# Side-chain swaps in a minibinder against a probable hydrogen peroxide-inducible genes activator

The target is a probable hydrogen peroxide-inducible genes activator from Mycobacteriaceae.

Target sequence: MWVELRQLRYFVTVAEELNFGRAADRLHIAGPSLSQQIKALERDLKVQLFDRDRRSVSLTPGGATLLPEARALVNRADALRRAAAGLSPTEIVRIGYVNWCPTDWAERAAGVAQLRVDAWVMPSHIQAARVAKGGLDLAICWV

Starting binder: PIKKISPEEAKALFEASEKGDGVPIIQFIKGNWYVQIVDVKDPNAEEIFMKELTEMLELHKSN

Folding the sequences together gives this model.
């Protein structure tokens, strides 16, 4: 018996969305595949993680108990990936952005894309000037 | 989806940036402007932004 990190990511995502359809969309997989993987995880753990007796999705007490552990494992796997990226030469991407952007957007994006991100809040016209001169790689503006 | 735009379109986006309904993610790669625009009024705007930003960064890496 073992637990796959992919299944833990699915569990965490469903727990955050409390909706299999939205979770499947977020994960870019088919809804039936997501449901099958959650059922497989529940069988391996011998614990029901979600209550589906009604038209909505909620965590069971077992699900609520295991969610912090699953999130911790996923976070540790992501930290390993970031540490590995730090051992190799990695391209630095310079990004201007605006205050609307989600919290910790740069760290999240850097981890997924395996880049180092240098990011600065700056007005859109400053971003334009710097992109044109090669001082920025990306601009996240406001319109 | 990521769109390739003209220099005139890119200039227009930068000049319009204070209007507030969209957040363009824009980059210039080997003479070409690429853009995606996130609608901040979309109830899923944050999730869409992260997905679109990741796709733009992957395009950056491949060029």
């Amino acid at each position: 018996m073992w637990v796959e990190l992919r299944q833990l990511r699915y569990f965490v995502t469903v727990a955050e969305e409390l909706n299999f359809g939205r979770a499947a969309d977020r994960l870019h997989i088919a809804g039936p595949s997501l449901s099958q993987q959650i059922k497989a995880l529940e069988r391996d753990l011998k614990v029901q993680l979600f209550d589906r007796d009604r038209r909505s999705v909620s965590l069971t007490p077992g699900g609520a108990t295991l969610l912090p552990e699953a999130r911790a494992l996923v976070n540790r796997a992501d930290a390993l990936r970031r540490a590995a990226a730090g051992l190799s030469p990695t391209e630095i991407v310079r990004i201007g952005y605006v205050n609307w952007c989600p919290t910790d957007w740069a760290e999240r994006a850097a981890g997924v894309a395996q880049l180092r991100v240098d990011a600065w809040v700056m007005p859109s016209h400053i971003q334009a000037a710097r992109v044109a001169k090669g001082g920025l790689d990306l601009a996240i503006c406001w319109v | 989806p990521i769109k390739k735009i003209s220099p005139e379109e890119a200039k227009a986006l930068f000049e319009a940036s204070e209007k507030g309904d969209g957040v363009p993610i824009i980059q210039f790669i080997k003479g070409n402007w690429y853009v995606q625009i996130v609608d901040v009024k979309d109830p899923n705007a944050e999730e869409i932004f992260m997905k679109e930003l990741t796709e733009m960064l992957e395009l950056h890496k491949s060029n």

All structures here are predicted, and each effect comes from comparing computed interfaces rather than from measurement.

## Design 1: serine 17 to isoleucine, leucine 53 to valine, leucine 57 to phenylalanine

In the starting binder, loop residue Ser17 only grazes the target. On the binder's second helix, Leu53 rests against target Trp105 and Ala109, and Leu57 against Ala109, Ala113, Leu115 and Leu138.

Modeling suggests that the binder loses affinity with these swaps, so the start remains the working design. Ile17 and Phe57 reach more of the target, but the shorter Val53 lets go of target Ala109, and binder Phe14 loses target Cys141. Extra contact evidently need not mean a better fit.

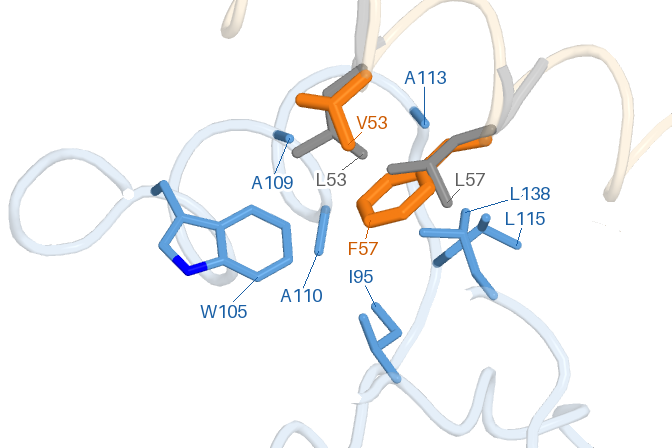
Leucine 57 to phenylalanine and leucine 53 to valine near target Trp105, Ala109, Leu115 and Leu138, with old side chains gray, new ones orange and target residues blue. Dashes in these pictures mark polar contacts in a single prediction; only those that persist from model to model count as bonds in the text.

## Design 2: valine 23 to threonine, isoleucine 26 to leucine, lysine 61 to asparagine

On the binder's first strand, Val23 contacts target Trp100, Ile140 and Trp142, while Ile26 shares a backbone hydrogen bond with target Ala139. Near the end of the second helix, Lys61 bonds to the backbone of target Ala113 and touches Leu115.

This variant is predicted to bind far worse and is dropped. Leu26 and Asn61 keep those bonds, but Thr23 hardly touches the target, and binder Gly20 and Gly22 lose their backbone bonds to target Val143. A hydroxyl in a hydrophobic patch may loosen the strand, though no swap is isolated.

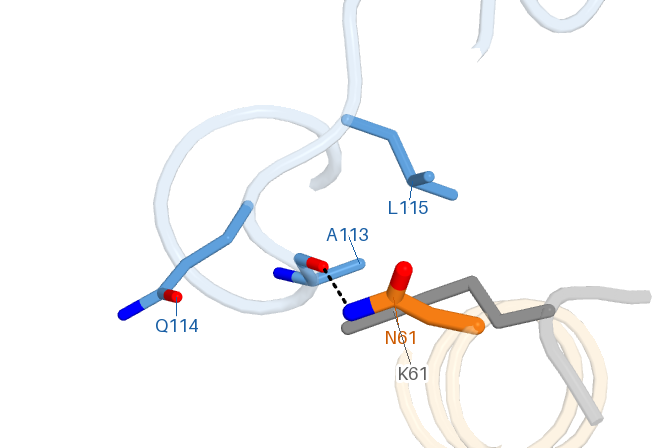
Lysine 61 to asparagine beside target Ala113, Gln114 and Leu115.

## Design 3: valine 38 to lysine

Val38, on the binder's second strand, just brushes target Trp100.

With lysine here, the binder is predicted to bind less avidly, so valine stays. Lys38 finds no steady partner, and binder Gly20 and Pro24 lose backbone bonds to the target while Val23 gains one. The effect is probably indirect, through how the strands sit.

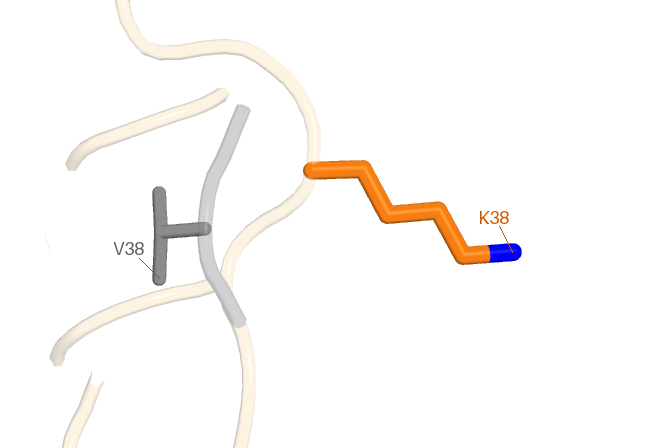
Valine 38 to lysine, with the old binder laid onto the new pose.

## Design 4: valine 40 to threonine

Val40 lies in a binder loop, against target Trp100.

The threonine variant is expected to bind more tightly, and it becomes the working design. Thr40, similar in shape but more polar, still leans on Trp100, while binder Leu57 loses target Ala109. The contacts do not explain the gain.

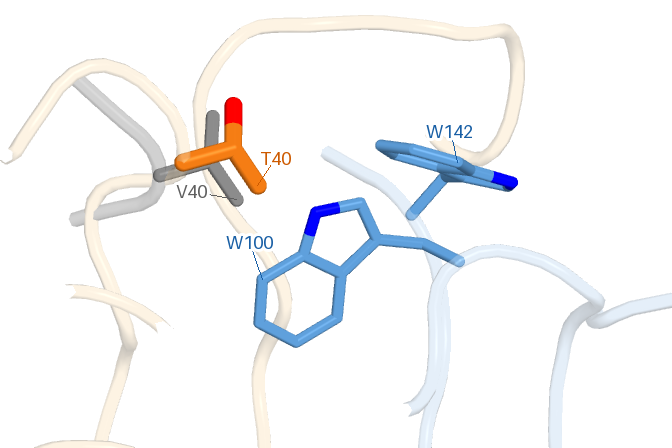
Valine 40 to threonine beside target Trp100 and Trp142.

## Design 5: glutamine 27 to arginine

Gln27, on the binder's first strand, lies against target Leu138.

The model has the binder losing much of its affinity, and the swap is discarded. Arg27 only skims target Asp137 and Leu138, forming no salt bridge, and binder Phe14 loses target Ala139. A long, charged side chain may suit this spot poorly.

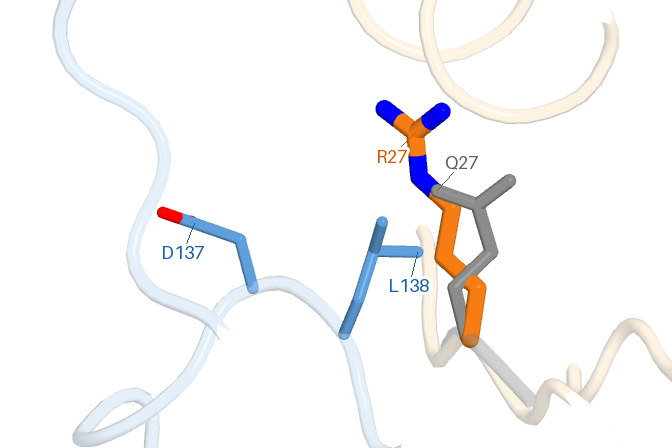
Glutamine 27 to arginine beside target Asp137 and Leu138.

## Design 6: serine 17 to alanine, isoleucine 25 to valine, glutamine 27 to leucine

Binder Ser17 grazes target Trp142. Along the first strand, Ile25 covers target Leu138 and Ile140, and Gln27 touches Leu138.

The combination is predicted to bind worse and is not kept. Ala17 meets target Ser124 and Val143. Val25 now makes the backbone bond to target Cys141 in place of binder Pro24, and Leu27 bonds to target Ala139. The strand appears to have slipped along its partner, taking binder Val23 off target Trp100.

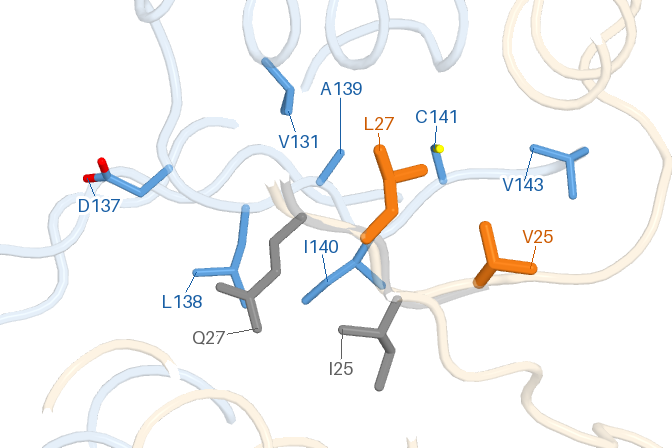
Isoleucine 25 to valine and glutamine 27 to leucine along target Asp137 to Cys141 and Val143.

## Design 7: histidine 60 to tyrosine

His60, late in the binder's second helix, hydrogen-bonds to target Glu91 and touches Asp137.

With tyrosine, the modeled binder holds the target less firmly, so histidine stays. Tyr60 keeps the bond and adds contact with target Val93, so the contacts do not account for the loss. The smaller histidine may simply sit better between two acidic residues.

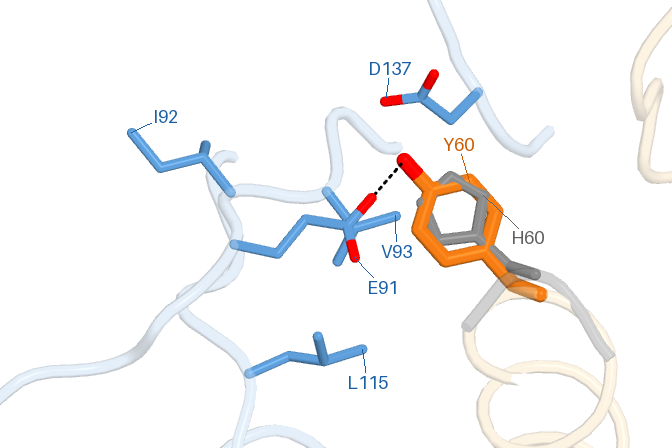
Histidine 60 to tyrosine among target Glu91, Val93 and Asp137.

## Design 8: phenylalanine 14 to arginine, isoleucine 37 to valine, glutamate 46 to glutamine

Phe14, on the binder's first helix, covers target Ala128, Ala139 and Cys141. Ile37, on the second strand, has no steady target contact, and Glu46, on the second helix, touches target Pro102.

This variant is expected to bind far less tightly than the working design and is set aside. Gln46 gains a bond to the backbone of target Trp100, and Val37 stays clear, but Arg14 scarcely reaches target Ala128. The pose shifts, and binder Pro24 and Ile26 lose their backbone bonds to the target. Replacing a ring with a charge on a nonpolar patch is the likeliest cause, though it is not tested alone.

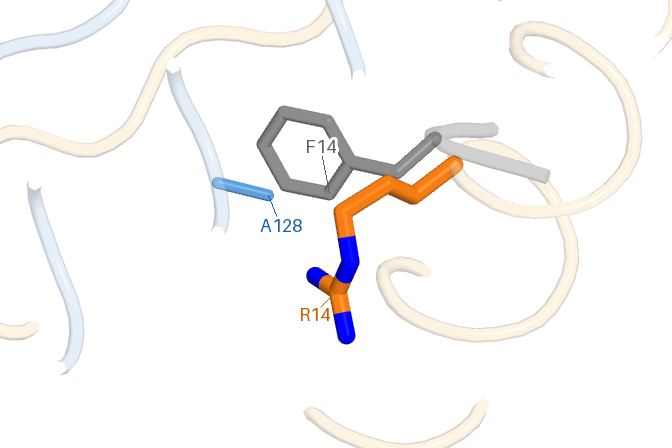
Phenylalanine 14 to arginine near target Ala128, with the old binder laid onto the new pose.

## Design 9: glycine 20 to threonine

Gly20, in the loop before the binder's first strand, makes a backbone hydrogen bond with target Val143.

Modeling suggests that the binder retains its affinity, and the working design is unchanged. Thr20 has no steady target contact, so this peripheral bond seems dispensable.

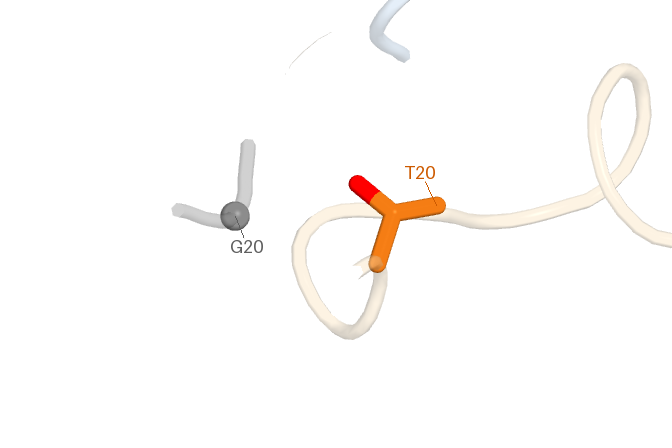
Glycine 20 to threonine, with the old binder laid onto the new pose.

## Design 10: phenylalanine 28 to glutamine, valine 38 to leucine, leucine 57 to valine

On the binder's strands, Phe28 brushes target Val131, Ala132 and Asp137, and Val38 brushes Trp100. Binder Leu57 nestles among target Val93, Ala113, Leu115 and Leu138.

The result is computed to bind much worse and is dropped. Gln28 remains marginal, and Leu38 settles on target Trp100 as binder Val23 leaves it. Val57 no longer reaches target Val93 or Leu138. It may be too short for this hollow, although the other swaps could contribute.

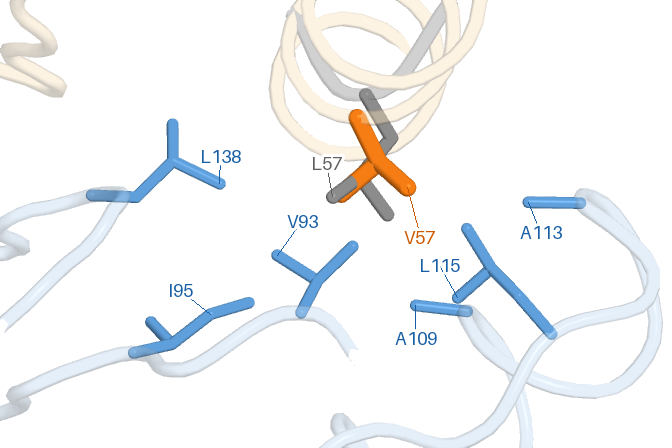
Leucine 57 to valine among target Val93, Ala113, Leu115 and Leu138.

## Design 11: phenylalanine 49 to tryptophan

Phe49, on the binder's second helix, is surrounded by target Trp100, Cys101, Pro102, Trp105 and Ile140.

With tryptophan, the binder is predicted to bind far less avidly, so phenylalanine stays. The model cannot place this variant with confidence, leaving its contacts unknown. Plausibly the pocket is too snug for the larger ring.

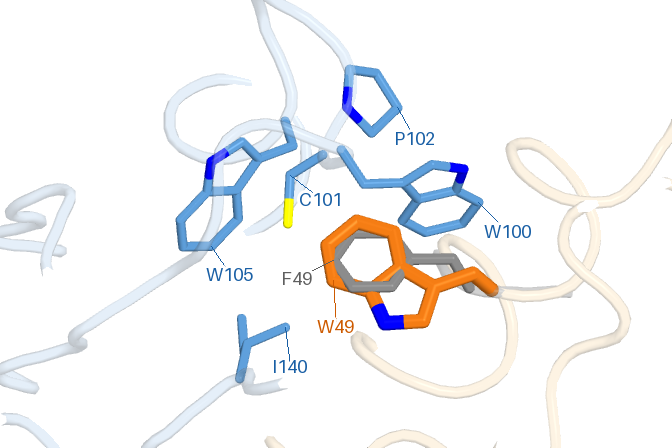
Phenylalanine 49 to tryptophan with target Trp100, Cys101, Pro102, Trp105 and Ile140.

## Design 12: lysine 61 to glutamate

Binder Lys61 hydrogen-bonds to the backbone of target Ala113 and leans on Leu115.

The glutamate variant is expected to bind less tightly and is not kept. Glu61 still touches Leu115 but loses the bond. Its negative charge may also be unwelcome near target Glu91.

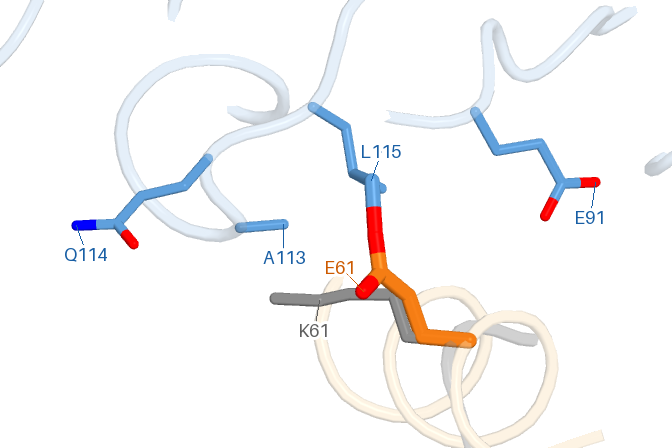
Lysine 61 to glutamate near target Glu91, Ala113, Gln114 and Leu115.

## Design 13: lysine 19 to glycine, proline 24 to alanine, lysine 61 to leucine

Binder loop residue Lys19 grazes target Trp142 and Val143. Pro24, on the first strand, contacts both and shares a backbone bond with target Cys141. Binder Lys61 again engages target Ala113 and Leu115.

Modeling suggests that the binder gains affinity, and this becomes the working design. Gly19 has no steady contact, Ala24 keeps the Cys141 bond and the Val143 contact, and binder Ile37 now reaches target Val143. Leu61 lies against target Glu91 and Leu115, so the Ala113 bond is apparently not essential. Alanine may suit a strand better than proline, and leucine suits a nonpolar neighbor, but the credit cannot be divided.

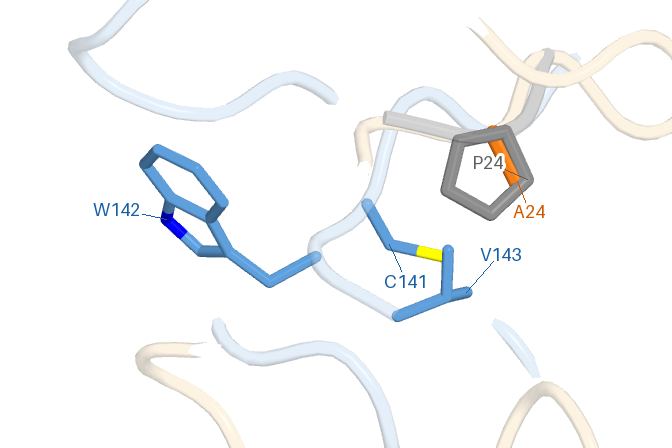
Proline 24 to alanine beside target Cys141, Trp142 and Val143.

## Design 14: glutamine 27 to arginine

In the updated binder, Gln27 still lies against target Leu138.

The arginine variant is predicted to bind worse, so glutamine stays. This time Arg27 keeps the Leu138 contact, while binder His60 loses target Val93. Losing Leu138 therefore cannot explain both arginine results; bulk or charge may be the shared problem.

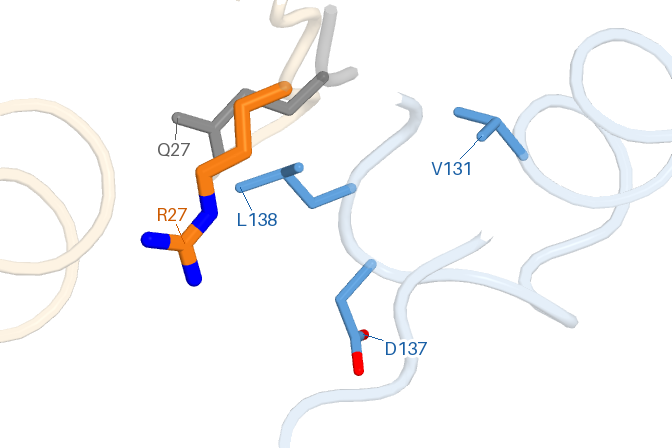
Glutamine 27 to arginine near target Val131, Asp137 and Leu138.

## Design 15: glycine 22 to serine

Gly22 opens the binder's first strand with a backbone hydrogen bond to target Val143.

With serine, the binder is expected to bind much as before, and the working design stands. Ser22 makes the same bond, which presumably leaves room for a small side chain.

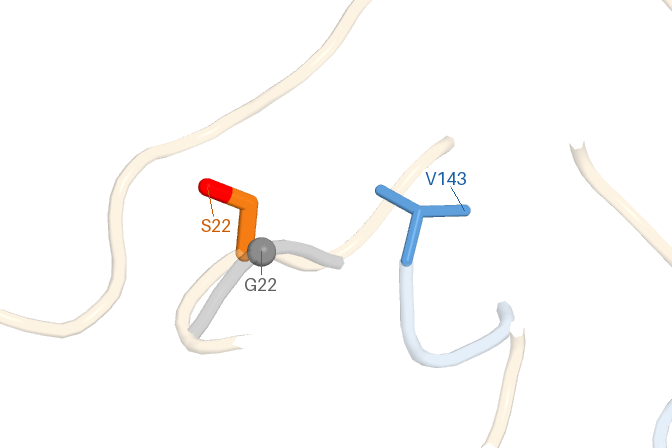
Glycine 22 to serine beside target Val143.

## Design 16: alanine 24 to arginine, isoleucine 37 to lysine, phenylalanine 49 to glycine

Binder Ala24 and Ile37 both touch target Val143, and Ala24 bonds to Cys141. Binder Phe49 sits among target Trp100, Cys101, Pro102 and Ile140.

By prediction, this variant should bind far less tightly, and it is discarded. Arg24 and Lys37 preserve their predecessors' contacts, but Gly49 hardly meets Trp100, and binder Phe14 loses target Ala139 and Cys141. The emptied pocket is the main suspect, though the two new charges may matter too.

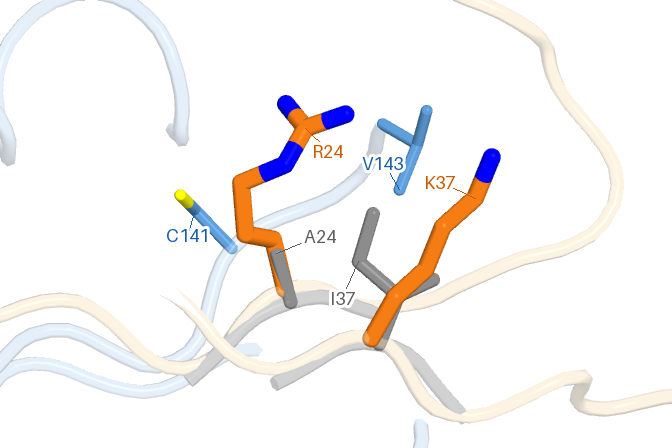
Alanine 24 to arginine and isoleucine 37 to lysine near target Cys141 and Val143.

## Design 17: alanine 24 to glycine, threonine 40 to valine, leucine 57 to isoleucine

Binder Ala24 engages target Cys141 and Val143, Thr40 rests on target Trp100 and Trp142, and Leu57 on target Leu115 and Leu138.

The model suggests that affinity holds about level, so the working design is retained. Gly24 keeps only the backbone bond, Val40 touches both tryptophans, and Ile57 makes only light contacts. Binder His60 loses its bond to target Glu91 but gains contact with Leu138. Effects may offset one another, or threonine's earlier advantage may depend on context.

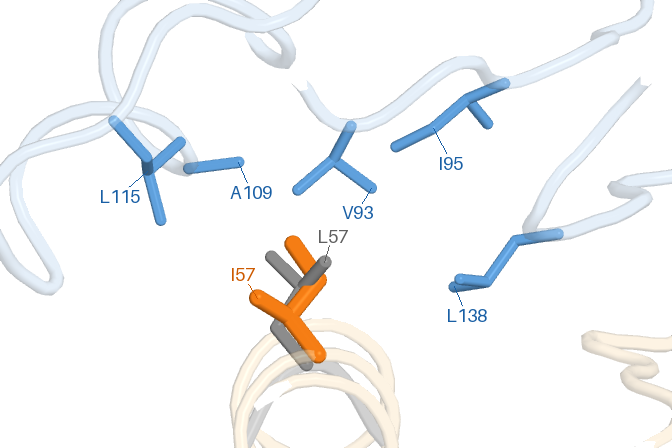
Leucine 57 to isoleucine near target Val93, Ile95, Ala109, Leu115 and Leu138.

## The final binder

Design 13 is the best overall, carrying lysine 19 to glycine, proline 24 to alanine, valine 40 to threonine and lysine 61 to leucine. It is predicted to bind far better than the start, with a confidently modeled interface.

Final binder: PIKKISPEEAKALFEASEGGDGVAIIQFIKGNWYVQIVDTKDPNAEEIFMKELTEMLELHLSN

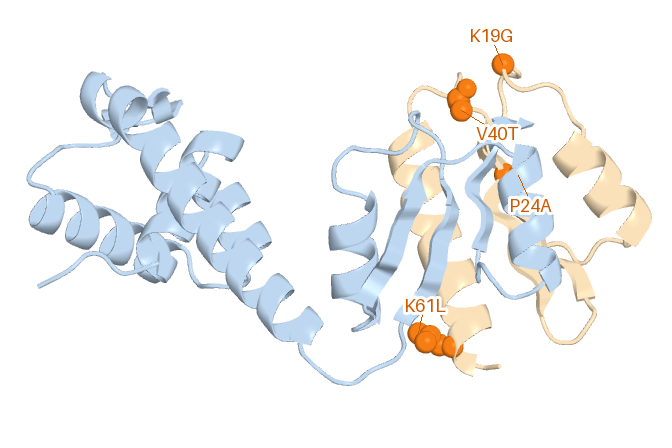
The final complex, with the target pale blue, the binder pale orange and the side chains that differ from the start as orange spheres.

## What this target wants

The predictions favor a binder strand paired with the target's, through backbone bonds from binder positions 22, 24 and 26 to target Val143, Cys141 and Ala139. Small residues serve at 22 and 24, while hydrophobic Val23 and Ile25 cover target Trp100, Trp142 and Ile140.

They also favor nonpolar anchors on the binder's helices. The clearest is Phe49, in the pocket by target Trp100 and Pro102. Phe14 over target Ala128 and Cys141, and leucines at 53, 57 and 61 along target Trp105, Leu138 and Leu115, are supported only by combined swaps. Toward the edges, the binder is predicted to do best with Gln27, Thr40 and His60, while position 20 is forgiving.

The predictions argue against tryptophan at binder position 49, arginine at 27, lysine at 38, tyrosine at 60 and glutamate at 61. Less certainly, they warn against emptying the pocket at 49, shortening 57, or putting polar side chains at 14 and 23.